# Mutational analysis of a minibinder against an rRNA adenine N(6)-methyltransferase

The starting design is an 88-residue minibinder that rests one strand and one helix against its target, an rRNA adenine N(6)-methyltransferase from Bilateria, or possibly a single domain of that enzyme. All structures and binding effects described here are computed, and would need confirming by experiment.

Target sequence: MFQREFALRLVAKPGDKSYCKLSINTQLLARVDHLMKVGKNNFGPPPEVESSVVRIEPKNPPPPINFQEWDGLVRITFVRKNKTLSAAFKSSAVQQLLEKNYGIHCSIHNIIIPEDFSIADKIQQILTSTGFSDKRAHSMDIDDFMRLLHGFNAEGIHFS

Starting binder sequence: PETLPIILQFKDDEIKSIFVPRRDDDPPPSVKVVKSRDDDDREEVAKKLKGLVKEMMDENMRRILKIILEELAEKSPVVRELYDLLFN

Co-folded model of the target and the binder:
């Protein structure tokens, strides 16, 4: 049952059962093709040992994205890929991370954080304004995540 | 822009082979295969992979390989050791 599990994760598309962090991160950086193993002599019976062969070809040029930021976002959203993004960002660990990084951003840019500031409210405002609040990582493609990441970074929210 | 693909061969969740084309070899009918084994080849595989990573892979391919091996290492102590030898 597991003979091709990892290869399936490498090539999975949004909506596939196997779609996960490995899928989107690899496909961000490379074209991925699932190949069948072919022996030197195709006239004989196929090998008894089942194996999966995957061809990985890096994109050139690579996508113009900060991978550390990308991976930070993807990790948060794929912890529970079938929950809404608004639910994923309600984790206190996630909010503490993003609040810490926002404080650093504001310090670097000499931005004063208001006394009534709420990281939870700012996160929800970004999710709502980008249109992803009710979306789920399992159904989101690379372009969706790029738009979401840009929305967060434009507001000074950073994942790395 | 000439980027060389890599070929990964799996059985279940275990990596069996990594193929990295050589620049000065005849390509399609002759395939150089780097095998990953649990028992007696790990140090040899790691040494060959280190050479290939340093000589033949650009930074993009190194990042891609790191992503893939990091995921495999979560489920395989053999791959965890290989990952550490290659990237740590």
């Amino acid at each position: 049952m597991f003979q091709r599990e990892f290869a399936l994760r490498l090539v999975a598309k949004p909506g596939d059962k196997s779609y996960c962090k490995l899928s989107i991160n690899t496909q961000l950086l490379a074209r991925v093709d699932h190949l069948m193993k072919v022996g030197k002599n195709n006239f004989g019976p196929p090998p008894e040992v089942e194996s999966s062969v995957v061809r990985i070809e890096p994109k050139n040029p690579p996508p113009p994205i900060n991978f550390q930021e990308w991976d930070g976002l993807v990790r948060i959203t794929f912890v529970r890929k079938n929950k809404t993004l608004s639910a994923a960002f309600k984790s206190s660990a996630v909010q503490q991370l993003l609040e810490k990084n926002y404080g650093i951003h504001c310090s670097i840019h000499n931005i004063i954080i208001p006394e009534d500031f709420s990281i939870a409210d700012k996160i929800q405002q970004i999710l709502t304004s980008t249109g992803f609040s009710d979306k789920r990582a399992h159904s989101m493609d690379i372009d969706d995540f790029m738009r979401l990441l840009h929305g967060f970074n434009a507001e000074g929210i950073h994942f790395s | 822009p000439e980027t060389l693909p890599i070929i990964l061969q799996f059985k279940d969740d275990e990596i069996k082979s990594i193929f990295v084309p050589r620049r000065d070899d005849d390509p399609p009918p002759s395939v150089k295969v780097v095998k990953s084994r649990d028992d007696d080849d790990r140090e040899e595989v790691a040494k060959k992979l280190k050479g290939l990573v340093k000589e033949m892979m650009d930074e993009n391919m190194r990042r891609i390989l790191k992503i893939i091996l990091e995921e495999l290492a979560e489920k395989s102590p053999v791959v965890r050791e290989l990952y550490d030898l290659l990237f740590n």

The binder's first strand pairs with a target strand, with backbone hydrogen bonds joining binder Ile6, Leu8 and Phe10 to target Ile56, Val54 and Ser52, respectively. Just before this strand, binder Thr3 and Pro5 lie along the target from Arg55 to Asn60. The binder's second helix covers a largely hydrophobic surface that includes target Phe6, Leu10, Leu22, Leu29, Pro58 and Phe67, and binder Glu71 forms a salt bridge with target Arg9.

Each round introduces a mutation into the incumbent, the best design so far, and compares the two. All mutations are in the binder.

## 1. p.Ile7Gly

The p.Ile7Gly mutation is predicted to spare affinity for the target. Ile7, in the first strand, rests against target Arg55, whereas glycine keeps no stable contact. The pose shifts, and binder Pro5, Leu8 and Phe10 lose touch with target Glu57, Ile56 and Leu10, respectively. These losses do not explain the level outcome, but the isoleucine side chain seems dispensable. The starting design remains the incumbent.

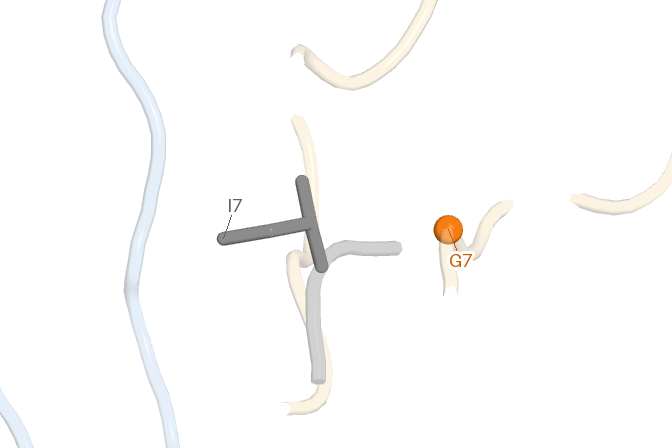
Close-up of p.Ile7Gly with the old binder laid onto the new pose, the old residue gray and the new one orange; target residues, blue in these views, are too distant to be drawn here. Each close-up shows one of several predicted models, with close polar atoms joined by dashes; the discussion ignores those that don't recur across predictions.

## 2. p.Leu8Arg

With p.Leu8Arg in place, the binder is predicted to fall far short of the incumbent. Leu8 hydrogen-bonds through its backbone to target Val54 and lays its side chain against target Ile56. The arginine variant yields no reliable model of the complex, so its contacts are unknown. A charged group is probably costly to accommodate beside these aliphatic residues, and leucine stays.

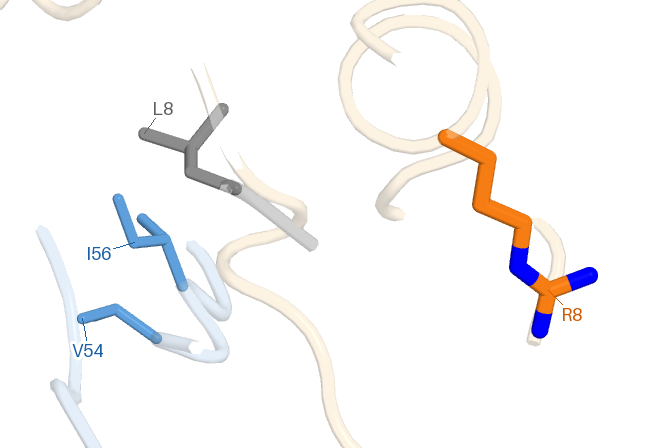
Close-up of p.Leu8Arg, with the variant laid onto the earlier design's pose, showing target Val54 and Ile56.

## 3. p.Lys16Val

When p.Lys16Val enters the binder, predicted affinity for the target rises. Position 16 lies in the second strand, and neither residue makes a lasting contact with the target, so the interface offers no explanation. Valine is β-branched and favors strand conformations, and it may help by steadying the binder's own sheet. This variant becomes the incumbent.

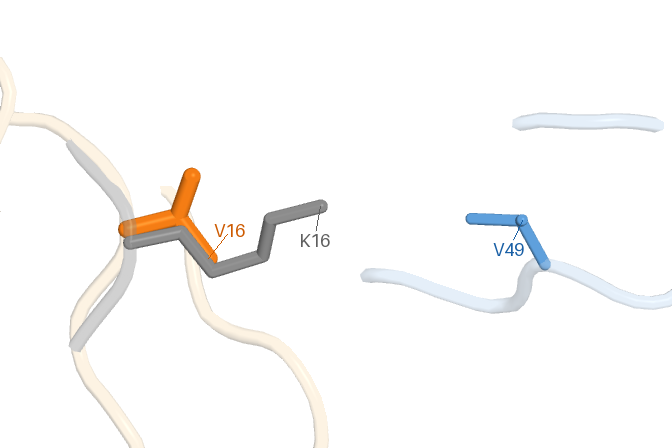
Close-up of p.Lys16Val, showing target Val49.

## 4. p.Phe10Tyr

In this binder, p.Phe10Tyr is predicted to reduce binding. Binder Phe10, in the first strand, nestles among target Phe6, Leu10 and Val54. Tyrosine keeps the backbone bond to target Ser52, still meets Phe6 and Val54, and adds contacts with Gln3, Ala7 and Ser52. However, both it and binder Ile68 lose target Leu10, while binder Glu71 gains contact with target Arg9. The hydroxyl may keep the ring from settling into the hydrophobic site, a cost that the new contacts do not repay. The mutation is discarded.

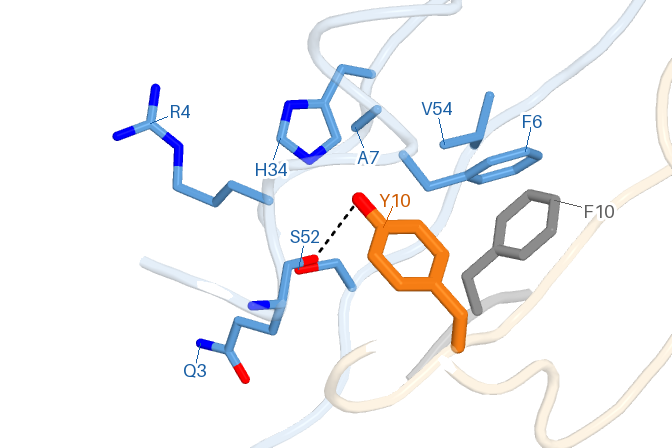
Close-up of p.Phe10Tyr, showing target Gln3, Arg4, Phe6, Ala7, His34, Ser52 and Val54.

## 5. p.Phe10Ala

The p.Phe10Ala mutation is expected to compromise affinity for the target. Alanine preserves the backbone bond to target Ser52 but cannot reach Phe6, Leu10 or Val54. Binder Ile68 also loses target Leu10 and binder Glu71 loses target Phe6, although binder Thr3 gains target Pro58. Removing the ring probably leaves a gap where the binder's strand and helix converge on the target. Phenylalanine is retained.

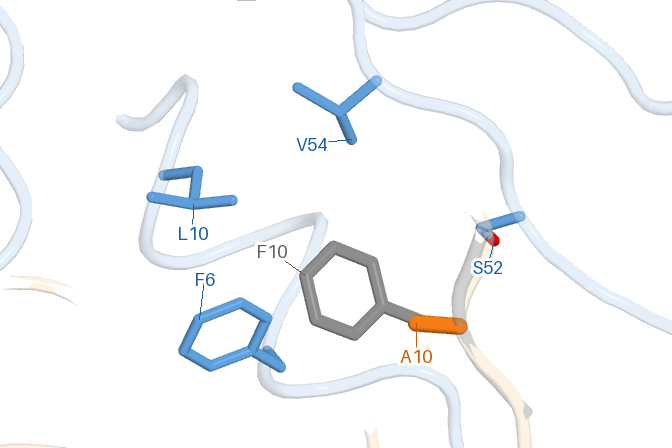
Close-up of p.Phe10Ala, showing target Phe6, Leu10, Ser52 and Val54.

## 6. p.Ile64Met

With p.Ile64Met in place, the binder is computed to underperform the incumbent by a wide margin. Ile64 projects from the second helix onto target Leu29 and Pro58, and with methionine the complex cannot be modelled with confidence. Both residues are hydrophobic, which suggests that shape matters here: a longer, more flexible side chain may not fit where compact isoleucine does. The incumbent is unchanged.

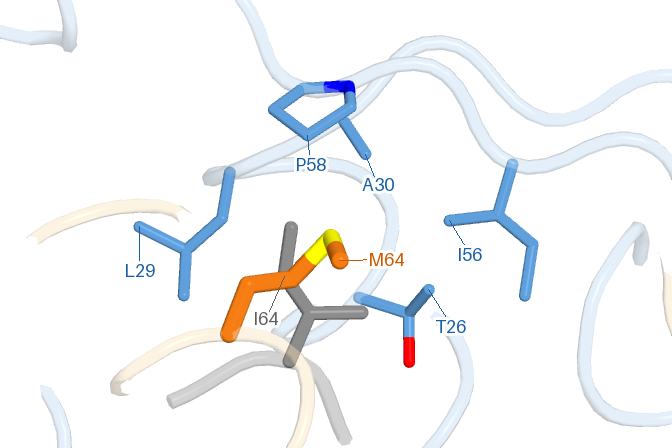
Close-up of p.Ile64Met, showing target Thr26, Leu29, Ala30, Ile56 and Pro58.

## 7. p.Arg63Glu

When p.Arg63Glu is introduced, predicted affinity for the target holds. Arg63, in the second helix, leans against target Leu29 and Phe67, which the shorter glutamate only grazes. Elsewhere, binder Thr3 gains contact with target Pro58. Since both the charge reversal and the thinner contact are tolerated, this position probably contributes little. With no gain, the mutation is not carried forward.

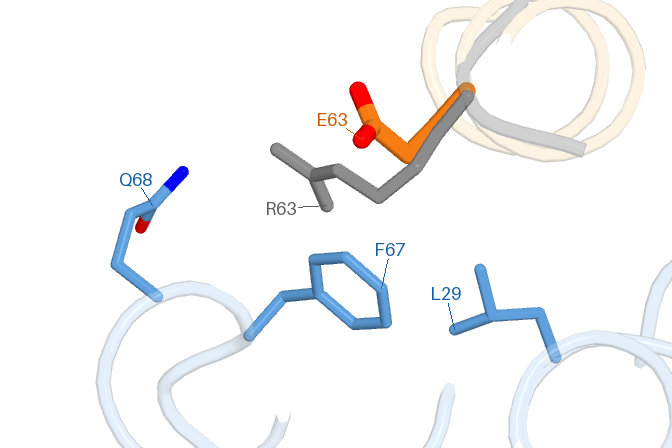
Close-up of p.Arg63Glu, showing target Leu29, Phe67 and Gln68.

## 8. p.Leu8Phe

In this binder, p.Leu8Phe leaves predicted binding about the same. Phenylalanine reproduces both the backbone bond to target Val54 and the side-chain contact with target Ile56. Taken with the arginine result, this suggests that position 8 needs hydrophobic character but allows some latitude in size and shape. The incumbent keeps Leu8.

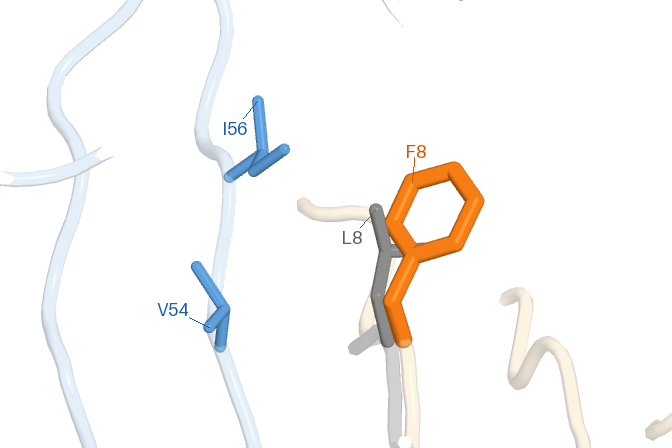
Close-up of p.Leu8Phe, showing target Val54 and Ile56.

## 9. p.Phe10Ile

The p.Phe10Ile mutation is predicted to weaken affinity for the target. Isoleucine keeps the backbone bond to target Ser52 and touches Phe6, but gives up Leu10 and Val54; binder Thr3 again picks up target Pro58. Tyrosine, alanine and isoleucine all lose target Leu10, so the site appears to favor the reach of an aromatic ring without a polar tip. Binder Phe10 stays.

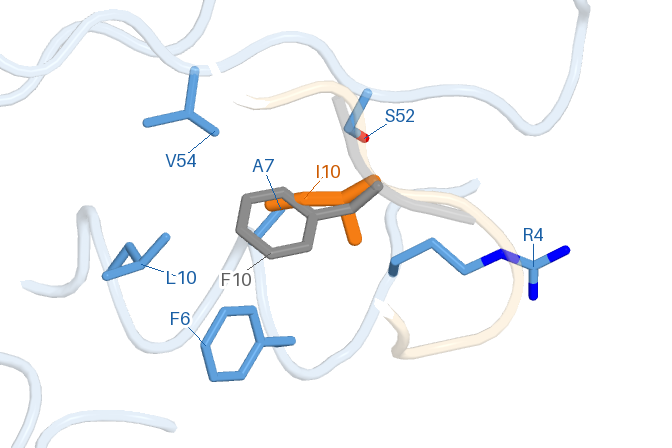
Close-up of p.Phe10Ile, showing target Arg4, Phe6, Ala7, Leu10, Ser52 and Val54.

## 10. p.Leu72Lys

With p.Leu72Lys in place, the binder is predicted to outbind the incumbent. Leu72, in the second helix, touches target Phe6, and lysine maintains that contact. Binder Ile68 now also reaches target Thr26, and binder Glu71 lies against target Arg9. Lysine can offer its methylene groups to an aromatic ring while leaving its charge in water, and the gain may reflect a slightly better seating of the helix. The variant, carrying Val16 and Lys72, becomes the incumbent.

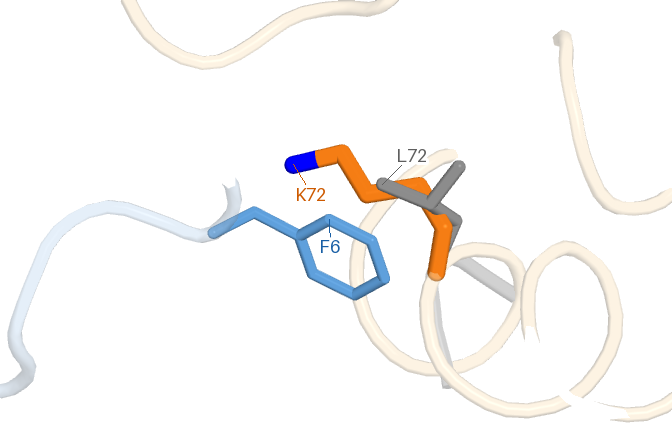
Close-up of p.Leu72Lys, showing target Phe6.

## 11. p.Lys11Pro

When p.Lys11Pro is placed in the binder, predicted affinity for the target falls sharply. In the incumbent, Lys11 of the first strand touches target Glu50, whereas proline has no persistent partner. Binder Asp13 also loses its hydrogen bond to the backbone of target Phe6, and a new contact between binder Ile67 and target Asn25 does not compensate. Proline restricts the backbone and lacks an amide hydrogen, so it plausibly distorts the strand next to binder Phe10. It is rejected.

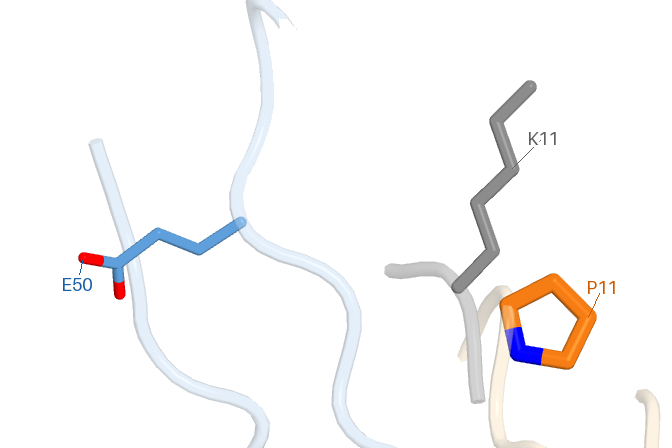
Close-up of p.Lys11Pro, showing target Glu50.

## 12. p.Ile6Val

In this binder, p.Ile6Val greatly reduces predicted binding. Both residues make the backbone bond from the first strand to target Ile56. Binder Ile64 gains contact with target Ala30, while binder Lys75 comes near target Arg9, a pairing of like charges. These changes hardly account for so large a loss, though the missing carbon may loosen packing between the binder's strand and helix. Ile6 is kept.

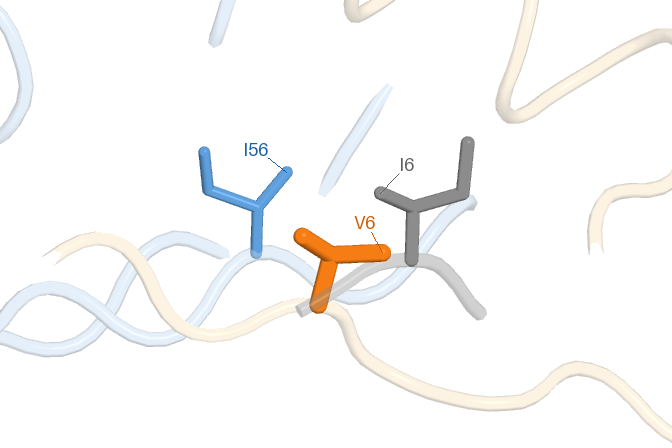
Close-up of p.Ile6Val, showing target Ile56.

## 13. p.Ile68Thr

The p.Ile68Thr mutation is expected to compromise affinity severely. From the second helix, Ile68 contacts target Phe6, Leu10, Thr26 and Ile56, spanning the target's helices and its strand. No dependable pose emerges for the threonine variant. Threonine is also β-branched, but it is smaller and would probably bury a hydroxyl in mostly nonpolar surroundings. The incumbent stands.

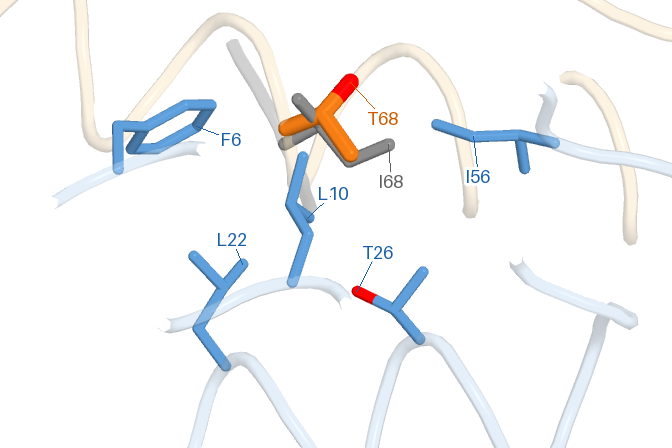
Close-up of p.Ile68Thr, showing target Phe6, Leu10, Leu22, Thr26 and Ile56.

## 14. p.Arg63Lys

With p.Arg63Lys in place, the binder appears to match the incumbent in predicted affinity. Lysine retains the positive charge and the contact with target Leu29, but lets go of Phe67. Arginine, glutamate and lysine thus perform similarly, as would be expected of a position at the rim of the interface. Arg63 remains.

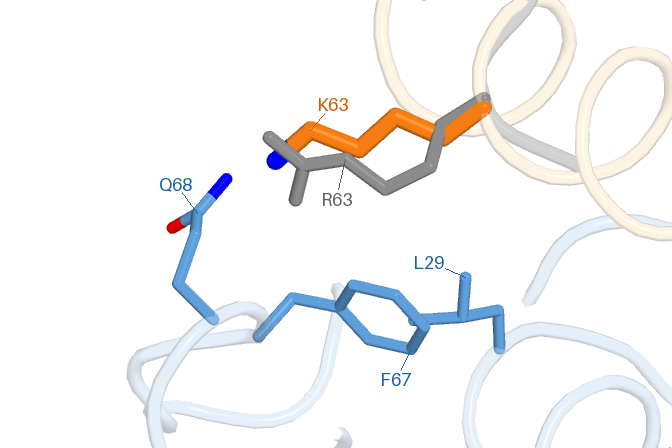
Close-up of p.Arg63Lys, showing target Leu29, Phe67 and Gln68.

## 15. p.Ser17Arg

When p.Ser17Arg is added, computed affinity for the target rises. Neither serine nor arginine at this second-strand position engages the target consistently. The only new contact is between binder Lys11 and target Val49, which is thin evidence for a mechanism. As with the neighboring Val16, the benefit may be indirect, acting through the binder's own sheet. Arg17 joins Val16 and Lys72 in the new incumbent.

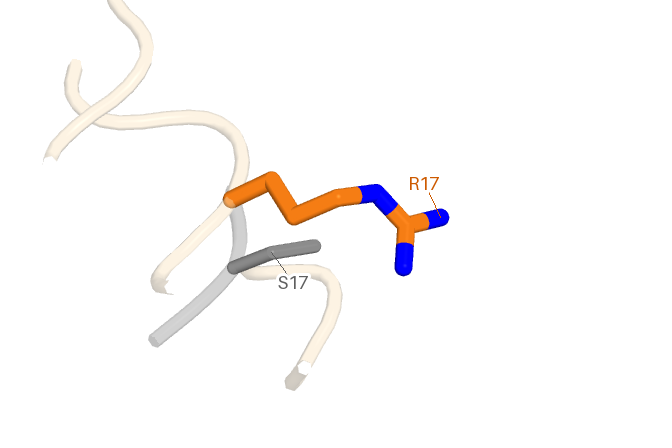
Close-up of p.Ser17Arg, with no target residue near enough to be drawn.

## 16. p.Pro5Thr

In this binder, p.Pro5Thr is predicted to reduce binding drastically. Pro5 sits in the loop leading into the first strand, against target Arg55 and Glu57. The threonine variant cannot be placed on the target with any certainty. The proline ring may hold the backbone ready for strand pairing, so the rigidity that seems disruptive at position 11 could be useful here. Pro5 is retained.

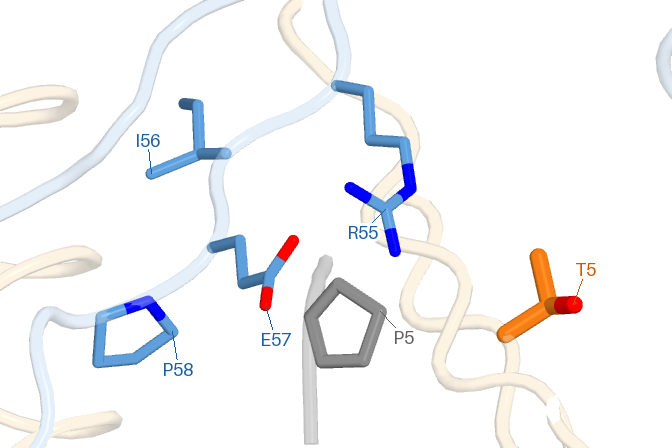
Close-up of p.Pro5Thr, with the variant laid onto the earlier design's pose, showing target Arg55, Ile56, Glu57 and Pro58.

## 17. p.Thr3Val

The p.Thr3Val mutation is predicted to leave affinity essentially intact. Thr3, in the N-terminal loop, touches target Pro58, as does the similarly shaped valine. The threonine hydroxyl therefore seems to add little, and a methyl group in its place brings no evident advantage. The incumbent keeps Thr3.

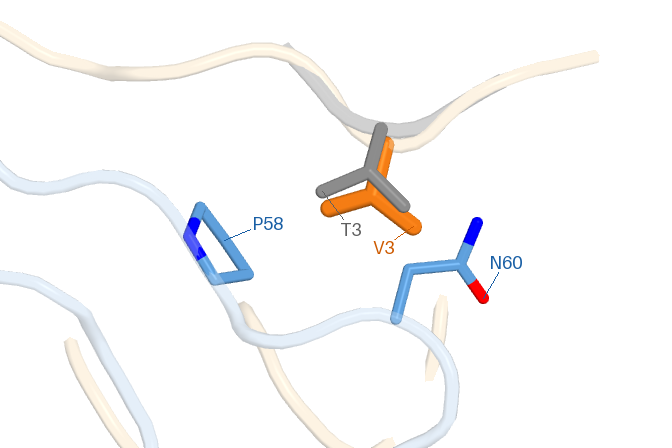
Close-up of p.Thr3Val, showing target Pro58 and Asn60.

## 18. p.Pro21Glu

With p.Pro21Glu in place, the binder is modelled as roughly equal to the incumbent. Pro21 lies in a loop without regular target contact, whereas glutamate forms a salt bridge with target Arg55. Binder Asn60 gains a hydrogen bond to the backbone of target Lys59 but loses target Pro62, and binder Lys11 loses target Val49. These exchanges may cancel, and a salt bridge often yields little once the cost of shedding water is paid. The mutation is not adopted.

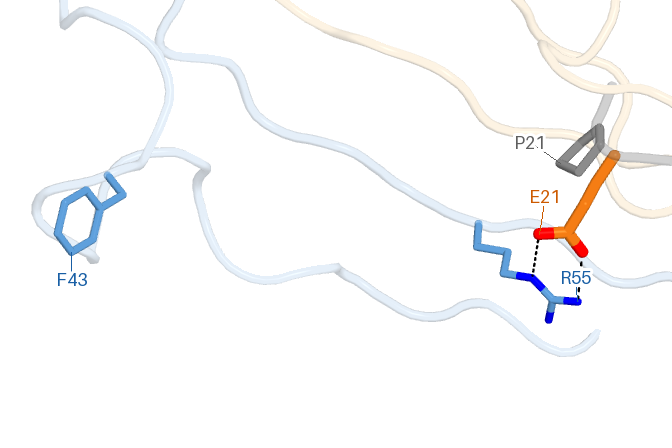
Close-up of p.Pro21Glu, showing target Phe43 and Arg55.

## The resulting design and the preferences of the target

The best design is the incumbent from round 15, which carries p.Lys16Val + p.Ser17Arg + p.Leu72Lys.

Final binder sequence: PETLPIILQFKDDEIVRIFVPRRDDDPPPSVKVVKSRDDDDREEVAKKLKGLVKEMMDENMRRILKIILEEKAEKSPVVRELYDLLFN

Its predicted binding is far better than that of the starting design, and its interface is modelled with confidence. The original strand pairing persists, now accompanied by a hydrogen bond from binder Gln9 to target Ser51 and by contacts from binder Ile7 and Phe19 to target Phe43.

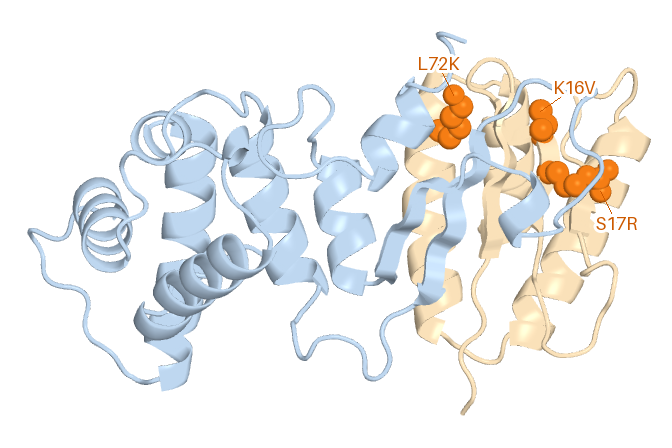
The whole final complex, with the target pale blue, the binder pale orange and the side chains that differ from the start as orange spheres.

The predictions favor a binder that pairs an undistorted strand with target Ser52, Val54 and Ile56 and closely covers the adjoining hydrophobic surface. On that strand they favor isoleucine at position 6, a hydrophobic residue such as leucine or phenylalanine at 8, and phenylalanine at 10, with proline just ahead at 5. On the helix they favor isoleucine at 64, against target Leu29 and Pro58, and at 68, against target Phe6, Leu10, Thr26 and Ile56.

Around this core, lysine is preferred to leucine at binder position 72, while Val16 and Arg17 improve predicted binding without steady target contact. Positions 3, 7, 21 and 63 tolerate the substitutions tried. The predictions argue against a positive charge at 8, a smaller or hydroxyl-bearing side chain at 10 or 68, and proline at 11. They also caution against seemingly conservative exchanges in the core, such as valine at 6 or methionine at 64, where the exact shape of the side chain appears to matter.